User: The target is arsenate reductase: MSDITIYHNPKCGTSRNTLEMIRNSGTEPQVIEYLKTPPTREQLVALIAASGLPVRELIRSKEALFTELGLADPTKTDDELIDAMIAHPILMNRPIVVTPLGIRLCRPAEVVREILPQPR

The starting binder is this nanobody: DVQLVESGGGLVQPGGSLRLSCAASGFTFSDYSMGWFRQAPGKEREFIGSIYRSGGNTFYAVSEKGRFTISRDNSKNTLYLQMNSLRPEDTAVYYCAAWRTLNGLLILYWGQGTLVTVSS

The predicted pose of the binder on its target:
Amino acid sequence: MSDITIYHNPKCGTSRNTLEMIRNSGTEPQVIEYLKTPPTREQLVALIAASGLPVRELIRSKEALFTELGLADPTKTDDELIDAMIAHPILMNRPIVVTPLGIRLCRPAEVVREILPQPR
Amino acid sequence: DVQLVESGGGLVQPGGSLRLSCAASGFTFSDYSMGWFRQAPGKEREFIGSIYRSGGNTFYAVSEKGRFTISRDNSKNTLYLQMNSLRPEDTAVYYCAAWRTLNGLLILYWGQGTLVTVSS
Repeated sequence: MSDITIYHNPKCGTSRNTLEMIRNSGTEPQVIEYLKTPPTREQLVALIAASGLPVRELIRSKEALFTELGLADPTKTDDELIDAMIAHPILMNRPIVVTPLGIRLCRPAEVVREILPQPR
Repeated sequence: DVQLVESGGGLVQPGGSLRLSCAASGFTFSDYSMGWFRQAPGKEREFIGSIYRSGGNTFYAVSEKGRFTISRDNSKNTLYLQMNSLRPEDTAVYYCAAWRTLNGLLILYWGQGTLVTVSS
């Protein structure tokens, strides 16, 4: 059974490349298509906290909805940004990968190698 | 009644060393990956490093490379952080964390933290 989970968007090249790297390492991850099965708020908060990144790195500023909702405003709190991602999962940055070695936003895809077991 | 309890924090002079412990109870320790994070006043919680559930694989954040060593003793349900060559910017509350996935979903526990102060 795989201890690896990827929050995946199959329409995103980086997400597909990351999934391929996980598979090429010899592991079939559990794939969560977060646009179909979004995380709960508690799960998203845990993913962001464990990633070690600011909330703004986990939100997609390139989405038209980011601009429409005024999310570039620096006075927006982390909770407001998280609430926006929960309301609109398209705003979630991807892919997020959980392995026994850590949790990372894998952009670029090669970041996933930091948390895959390495041969010695 | 999951508990992660950090200990070993305190005041240490620059250039000194300190060993932190994290005692775990209420879950099967050997099923979980473990890691260390820290949070300086006014800063985001920062990932330090992680260790696989068996103790064989470790990963360290680039900023901590070479100064910190993570280990675990599954027979004692304890995670360790050895910190060498400490500097004032290492002053922070240090947290241990335990995680695994179950059915693809993240289970994450945090300790309450132990304060490390590096000052002359």

Where do they meet?

Model: The site centres on target residues V98 to R104 and the helix bearing A46 to A50. Numbering runs sequentially along each chain, not by an antibody scheme. Every structure and effect on binding here comes from computation rather than experiment.

User: Does the binder's L105T variant show enhanced predicted affinity over the starting design?

Model: L105, in CDR3, only grazes target Q43. No, predicted affinity is greatly diminished. The variant has no reliable placement, which so faint a contact does not explain.

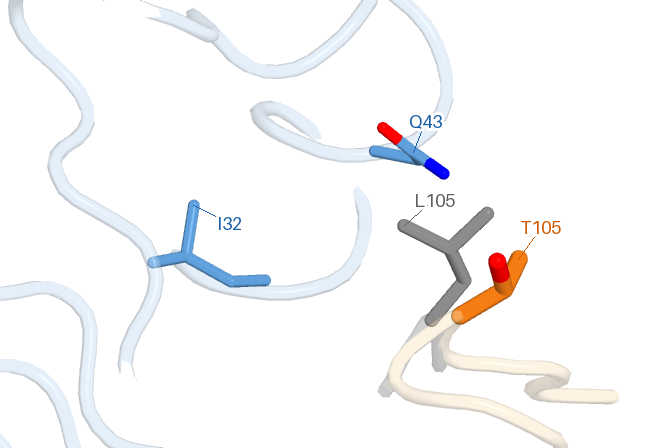
L105T near target I32 and Q43, with the old side chain gray, the new one orange and target residues blue. Each close-up shows one of several predicted models, with close polar atoms joined by dashes; a bond that most other predictions lack is treated as absent in the text.

User: Is N57S with W99R predicted to bind less well than the running best?

Model: N57, in CDR2, brushes target L101, P117 and Q118. Binder W99, in CDR3, hydrogen-bonds to the target's T99 backbone and lies against P100 through I103. Yes, it is predicted to bind far less well, and no clear complex emerges. Arginine probably replaces the broad ring poorly, though either replacement could be responsible.

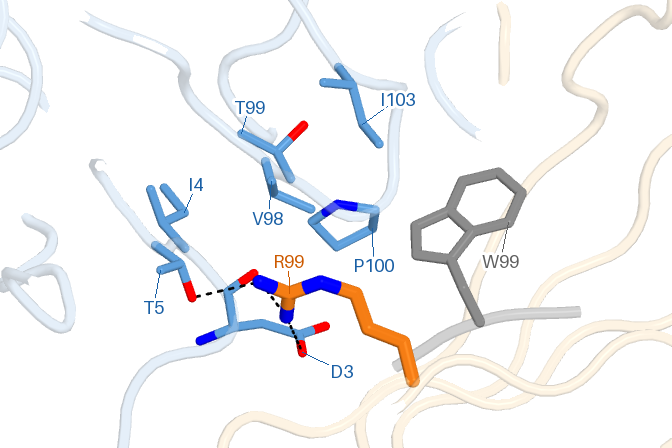
W99R near target T99, P100 and I103.

User: Judge N57Q: does modelled binding drop?

Model: N57 has only those light contacts with target L101, P117 and Q118. No, predicted binding climbs, and this becomes the running best. Q57 rests against the same residues and hydrogen-bonds to the target's Q118 backbone. Its extra methylene likely brings the amide within reach.

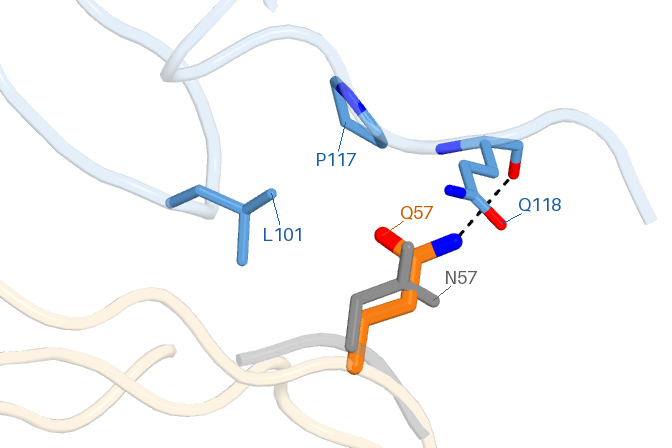
N57Q beside target L101, P117 and Q118.

User: Is Q57Y with W99S expected to bind more tightly than the running best?

Model: Q57 bonds to target Q118, while binder W99 covers target P100 through I103. No, predicted binding is much weaker, with no dependable arrangement. Losing the amide, the tryptophan ring or both may be the cause.

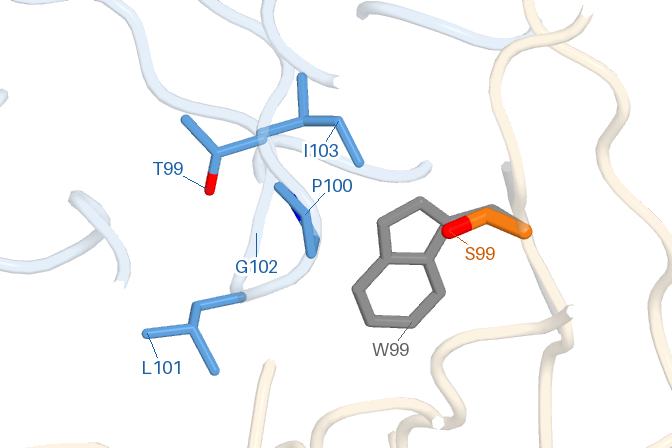
W99S laid onto the earlier pose, with target T99 through I103.

User: Tell me what F59D does to computed affinity.

Model: F59, in CDR2, leans on target E114. The replacement sharply lowers predicted affinity and leaves the placement uncertain. Aspartate removes aromatic surface and would plausibly repel that glutamate.

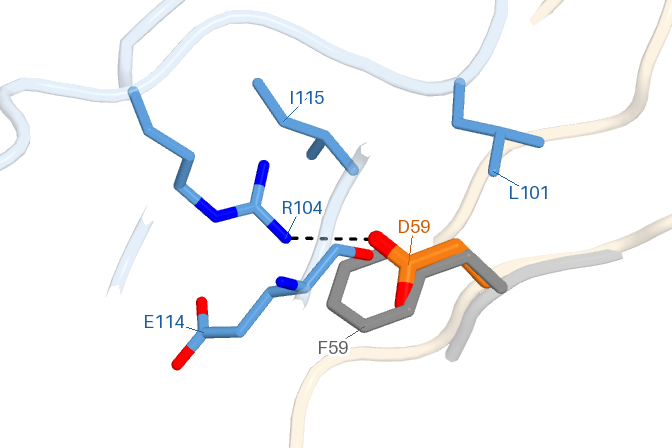
F59D among target L101, R104, E114 and I115.

User: Would S33T with G104S be predicted to mature affinity?

Model: S33, in CDR1, sits against target P100 and hydrogen-bonds to its backbone. The backbone of binder G104, in CDR3, bonds to target T5. No, the pair severely erodes predicted affinity, and the new contacts are unresolved. Either position may lack room, but this trial cannot separate them.

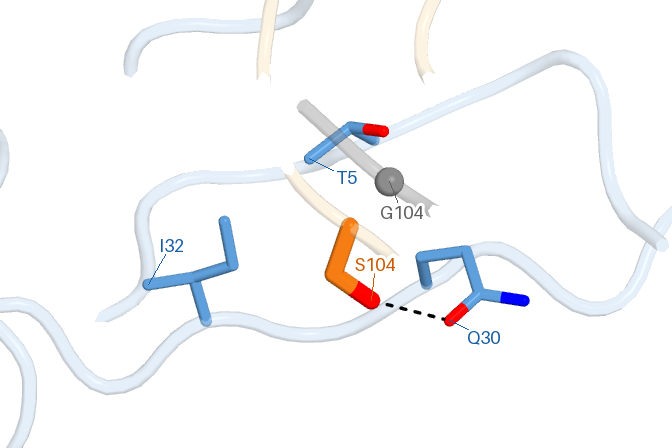
G104S near target T5, Q30 and I32.

User: Does Q57S with W99I show enhanced predicted affinity?

Model: Q57 and W99 bond to the target backbone at Q118 and T99, respectively. No, computed affinity is much diminished, without a credible binding mode. Isoleucine is hydrophobic but lacks tryptophan's flat face and ring NH, and serine is short, so both may contribute.

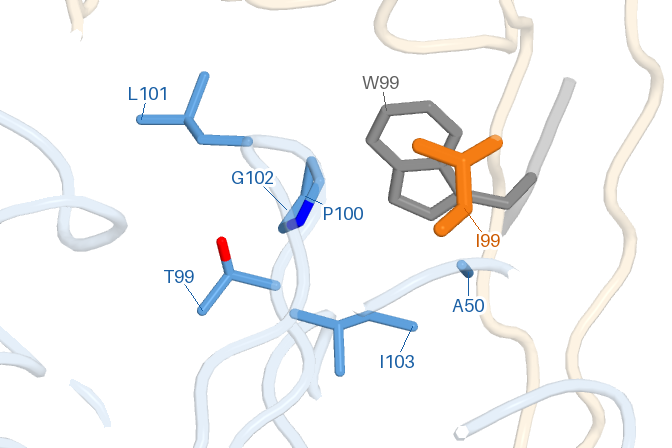
W99I with target A50 and T99 through I103.

User: Is W99S with G104N expected to bind less well?

Model: W99 spans target P100 through I103, and binder G104 bonds to target T5. Yes, far less well in the prediction, which finds no settled position. Serine presumably leaves a gap, and asparagine may hinder a backbone shape that glycine allows; neither effect is isolated.

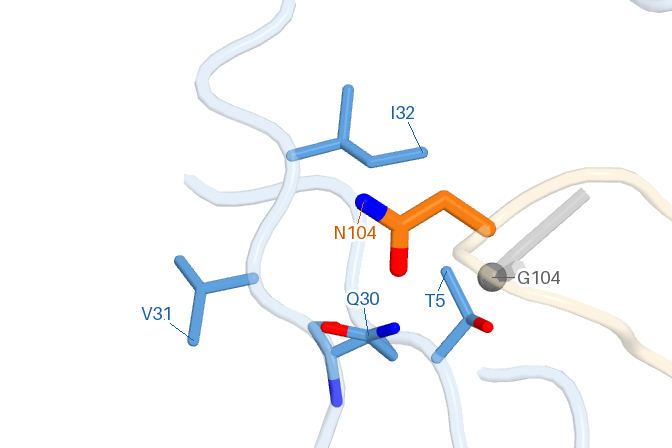
G104N laid onto the earlier pose, near target T5, Q30, V31 and I32.

User: Judge S33M: does computed binding drop?

Model: S33 nestles against target P100, bonding to its backbone. Yes, predicted binding drops steeply. No trustworthy complex results, perhaps because methionine needs more room and has no hydroxyl.

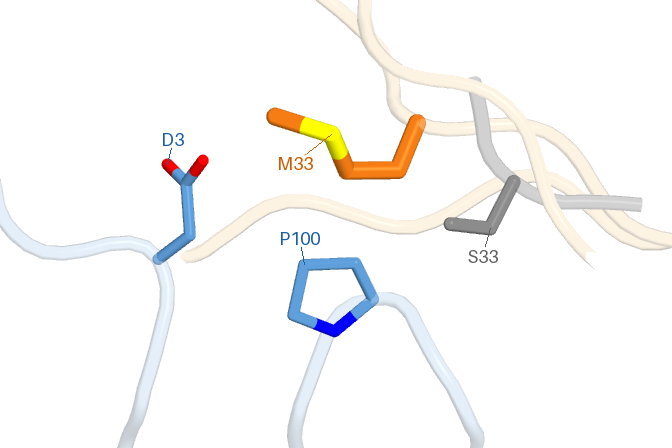
S33M beside target D3 and P100.

User: Is Q57S alone expected to bind more tightly?

Model: Q57 contacts target L101, P117 and Q118. No, predicted binding is far weaker. S57 merely skims target L101, and the bond to target Q118 is gone. Serine, like asparagine, seems too short to bridge the gap. The earlier loss with Q57S and W99I therefore cannot be pinned on isoleucine.

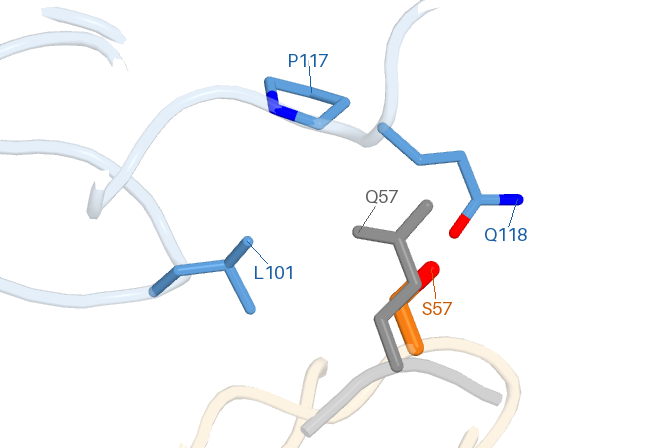
Q57S beside target L101, P117 and Q118.

User: Tell me what S33F does to modelled affinity.

Model: S33 holds the backbone of target P100. The replacement lowers predicted affinity greatly, leaving no definite fit. As with methionine, added bulk and a lost hydrogen bond probably outweigh any hydrophobic gain.

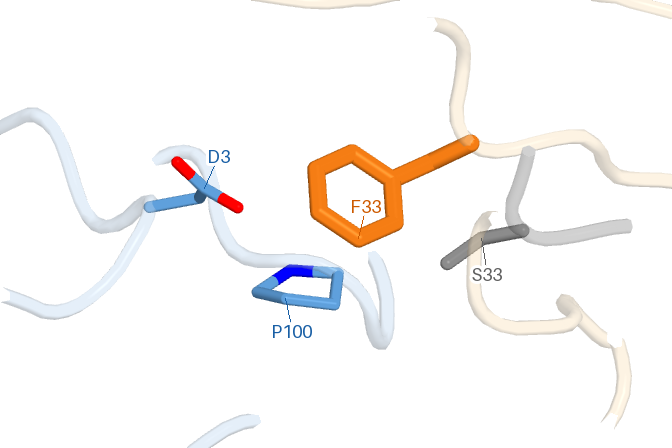
S33F beside target D3 and P100.

User: Would L106V with L108G be expected to mature affinity?

Model: Both CDR3 leucines rest on target A46. Binder L106 also meets target L47 and bonds through its backbone to target Q43. No, predicted affinity erodes badly, and the binder cannot be placed reliably. Trimming both side chains likely strips hydrophobic cover from the helix, though their shares are unknown.

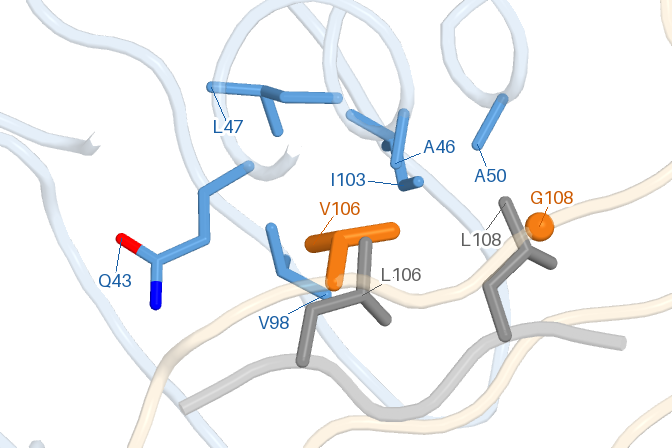
L106V and L108G facing target Q43, A46, L47 and A50.

User: Does Y52E with L102D show enhanced computed affinity?

Model: Y52, in CDR2, lies against target P100; binder L102, in CDR3, has no lasting target contact. Yes, predicted affinity is enhanced, and both replacements join N57Q in the running best. E52 only grazes target P100 and L101, while binder D102 still has no consistent partner. These contacts do not explain the gain, and neither replacement can take sole credit.

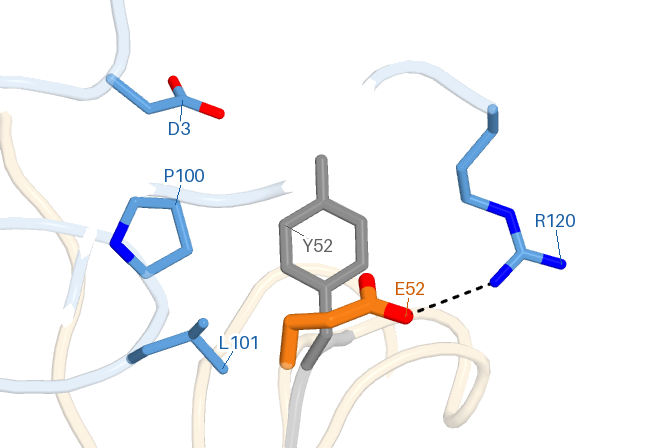
Y52E near target D3, P100, L101 and R120.

User: Is S50F with R53T predicted to bind less well than the running best?

Model: In CDR2, S50 touches target L101 and hydrogen-bonds to its backbone, while binder R53 forms a salt bridge with target D3. Yes, it is expected to bind much less well, with no convincing orientation. Crowding by phenylalanine, loss of the charge pair or both could account for this.

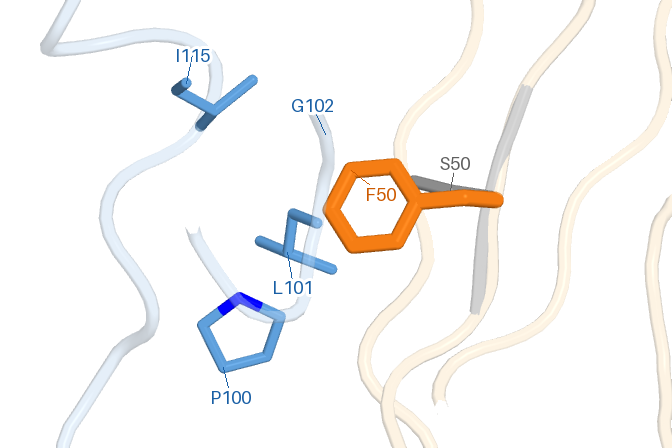
S50F laid onto the earlier pose, with target P100, L101, G102 and I115.

User: Judge I51Y with L106Y: does predicted binding drop?

Model: I51, in CDR2, scarcely reaches target P100; binder L106 sits on target A46 and L47. Yes, modelled binding drops heavily, and the new contacts are uncertain. Tyrosine may be too large against the helix, or may disturb the nanobody's own packing at position 51.

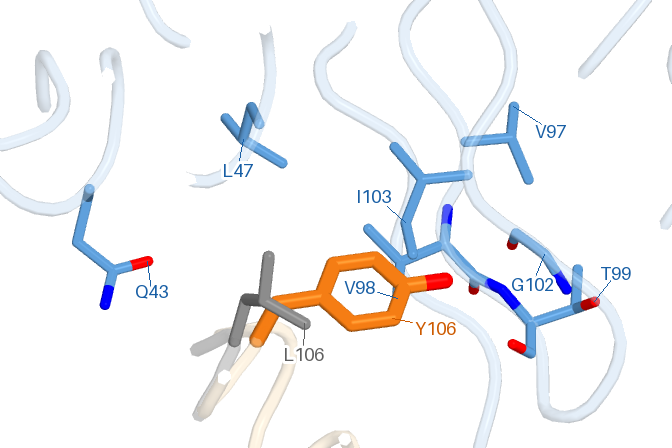
L106Y laid onto the earlier pose, near target Q43, L47, V98 and I103.

User: Is L106Q expected to bind more tightly?

Model: L106 covers target A46 and L47, with a backbone bond to target Q43. No, predicted binding is far weaker. The binder adopts a different pose, in which Q106 touches target P74 and hydrogen-bonds to its backbone. A polar amide apparently suits the original hydrophobic patch poorly.

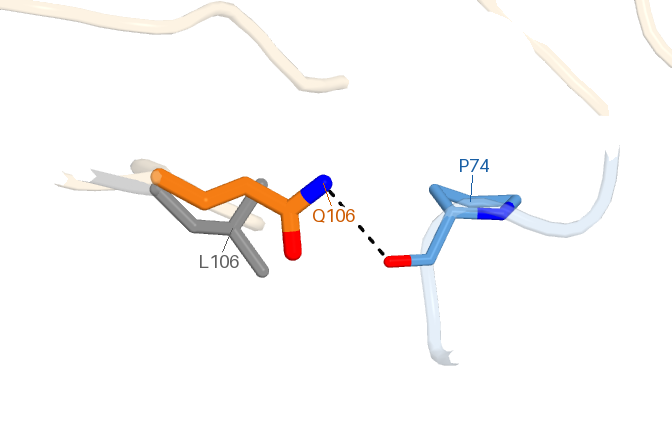
L106Q near target P74, with the old binder laid onto the new pose.

User: Tell me what W99L does to computed affinity.

Model: W99 bonds to the target's T99 backbone and spreads across P100 through I103. The replacement lowers predicted affinity drastically, and no well-defined complex remains. Since it comes alone, it suggests that hydrophobicity is not enough here: the ring's breadth, its hydrogen bond or both seem necessary.

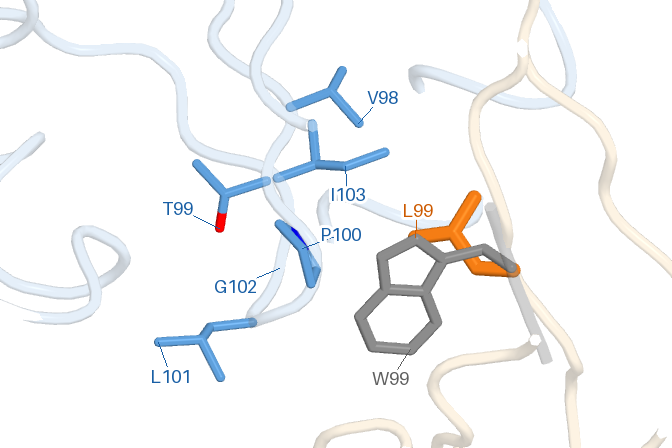
W99L against target V98 through I103.

User: Which design is best overall?

Model: The one carrying Y52E, N57Q and L102D, which has a confidently modelled interface and is predicted to bind far better than the start.

Its sequence is: DVQLVESGGGLVQPGGSLRLSCAASGFTFSDYSMGWFRQAPGKEREFIGSIERSGGQTFYAVSEKGRFTISRDNSKNTLYLQMNSLRPEDTAVYYCAAWRTDNGLLILYWGQGTLVTVSS

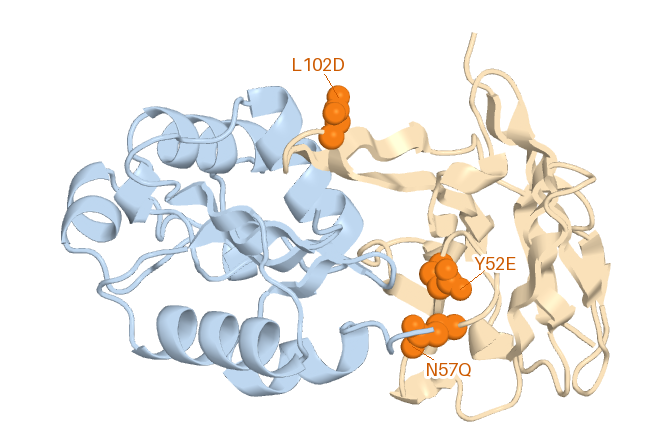
The final complex, with the target pale blue, the binder pale orange and the Y52E, N57Q and L102D side chains as orange spheres.

User: What does this target want from a binder?

Model: The predictions favor side chains sized to hydrogen-bond with its backbone: tryptophan at binder position 99 for target T99, a small serine at 33 for target P100, and a longer glutamine at 57 for target Q118. They also favor hydrophobic cover, with binder L106 on target A46 and L47, and binder F59 on target L101, E114 and I115. Binder L105 is preferred over threonine despite its slight contact.

Keeping binder S50, R53, G104 and L108 fits their contacts, though each is replaced only in a pair. Binder E52 and D102 are favored together, for reasons that remain unclear.

The predictions disfavor bulk at binder position 33, a shorter side chain at 57, negative charge at 59, a polar residue at 106, and giving up the tryptophan at 99.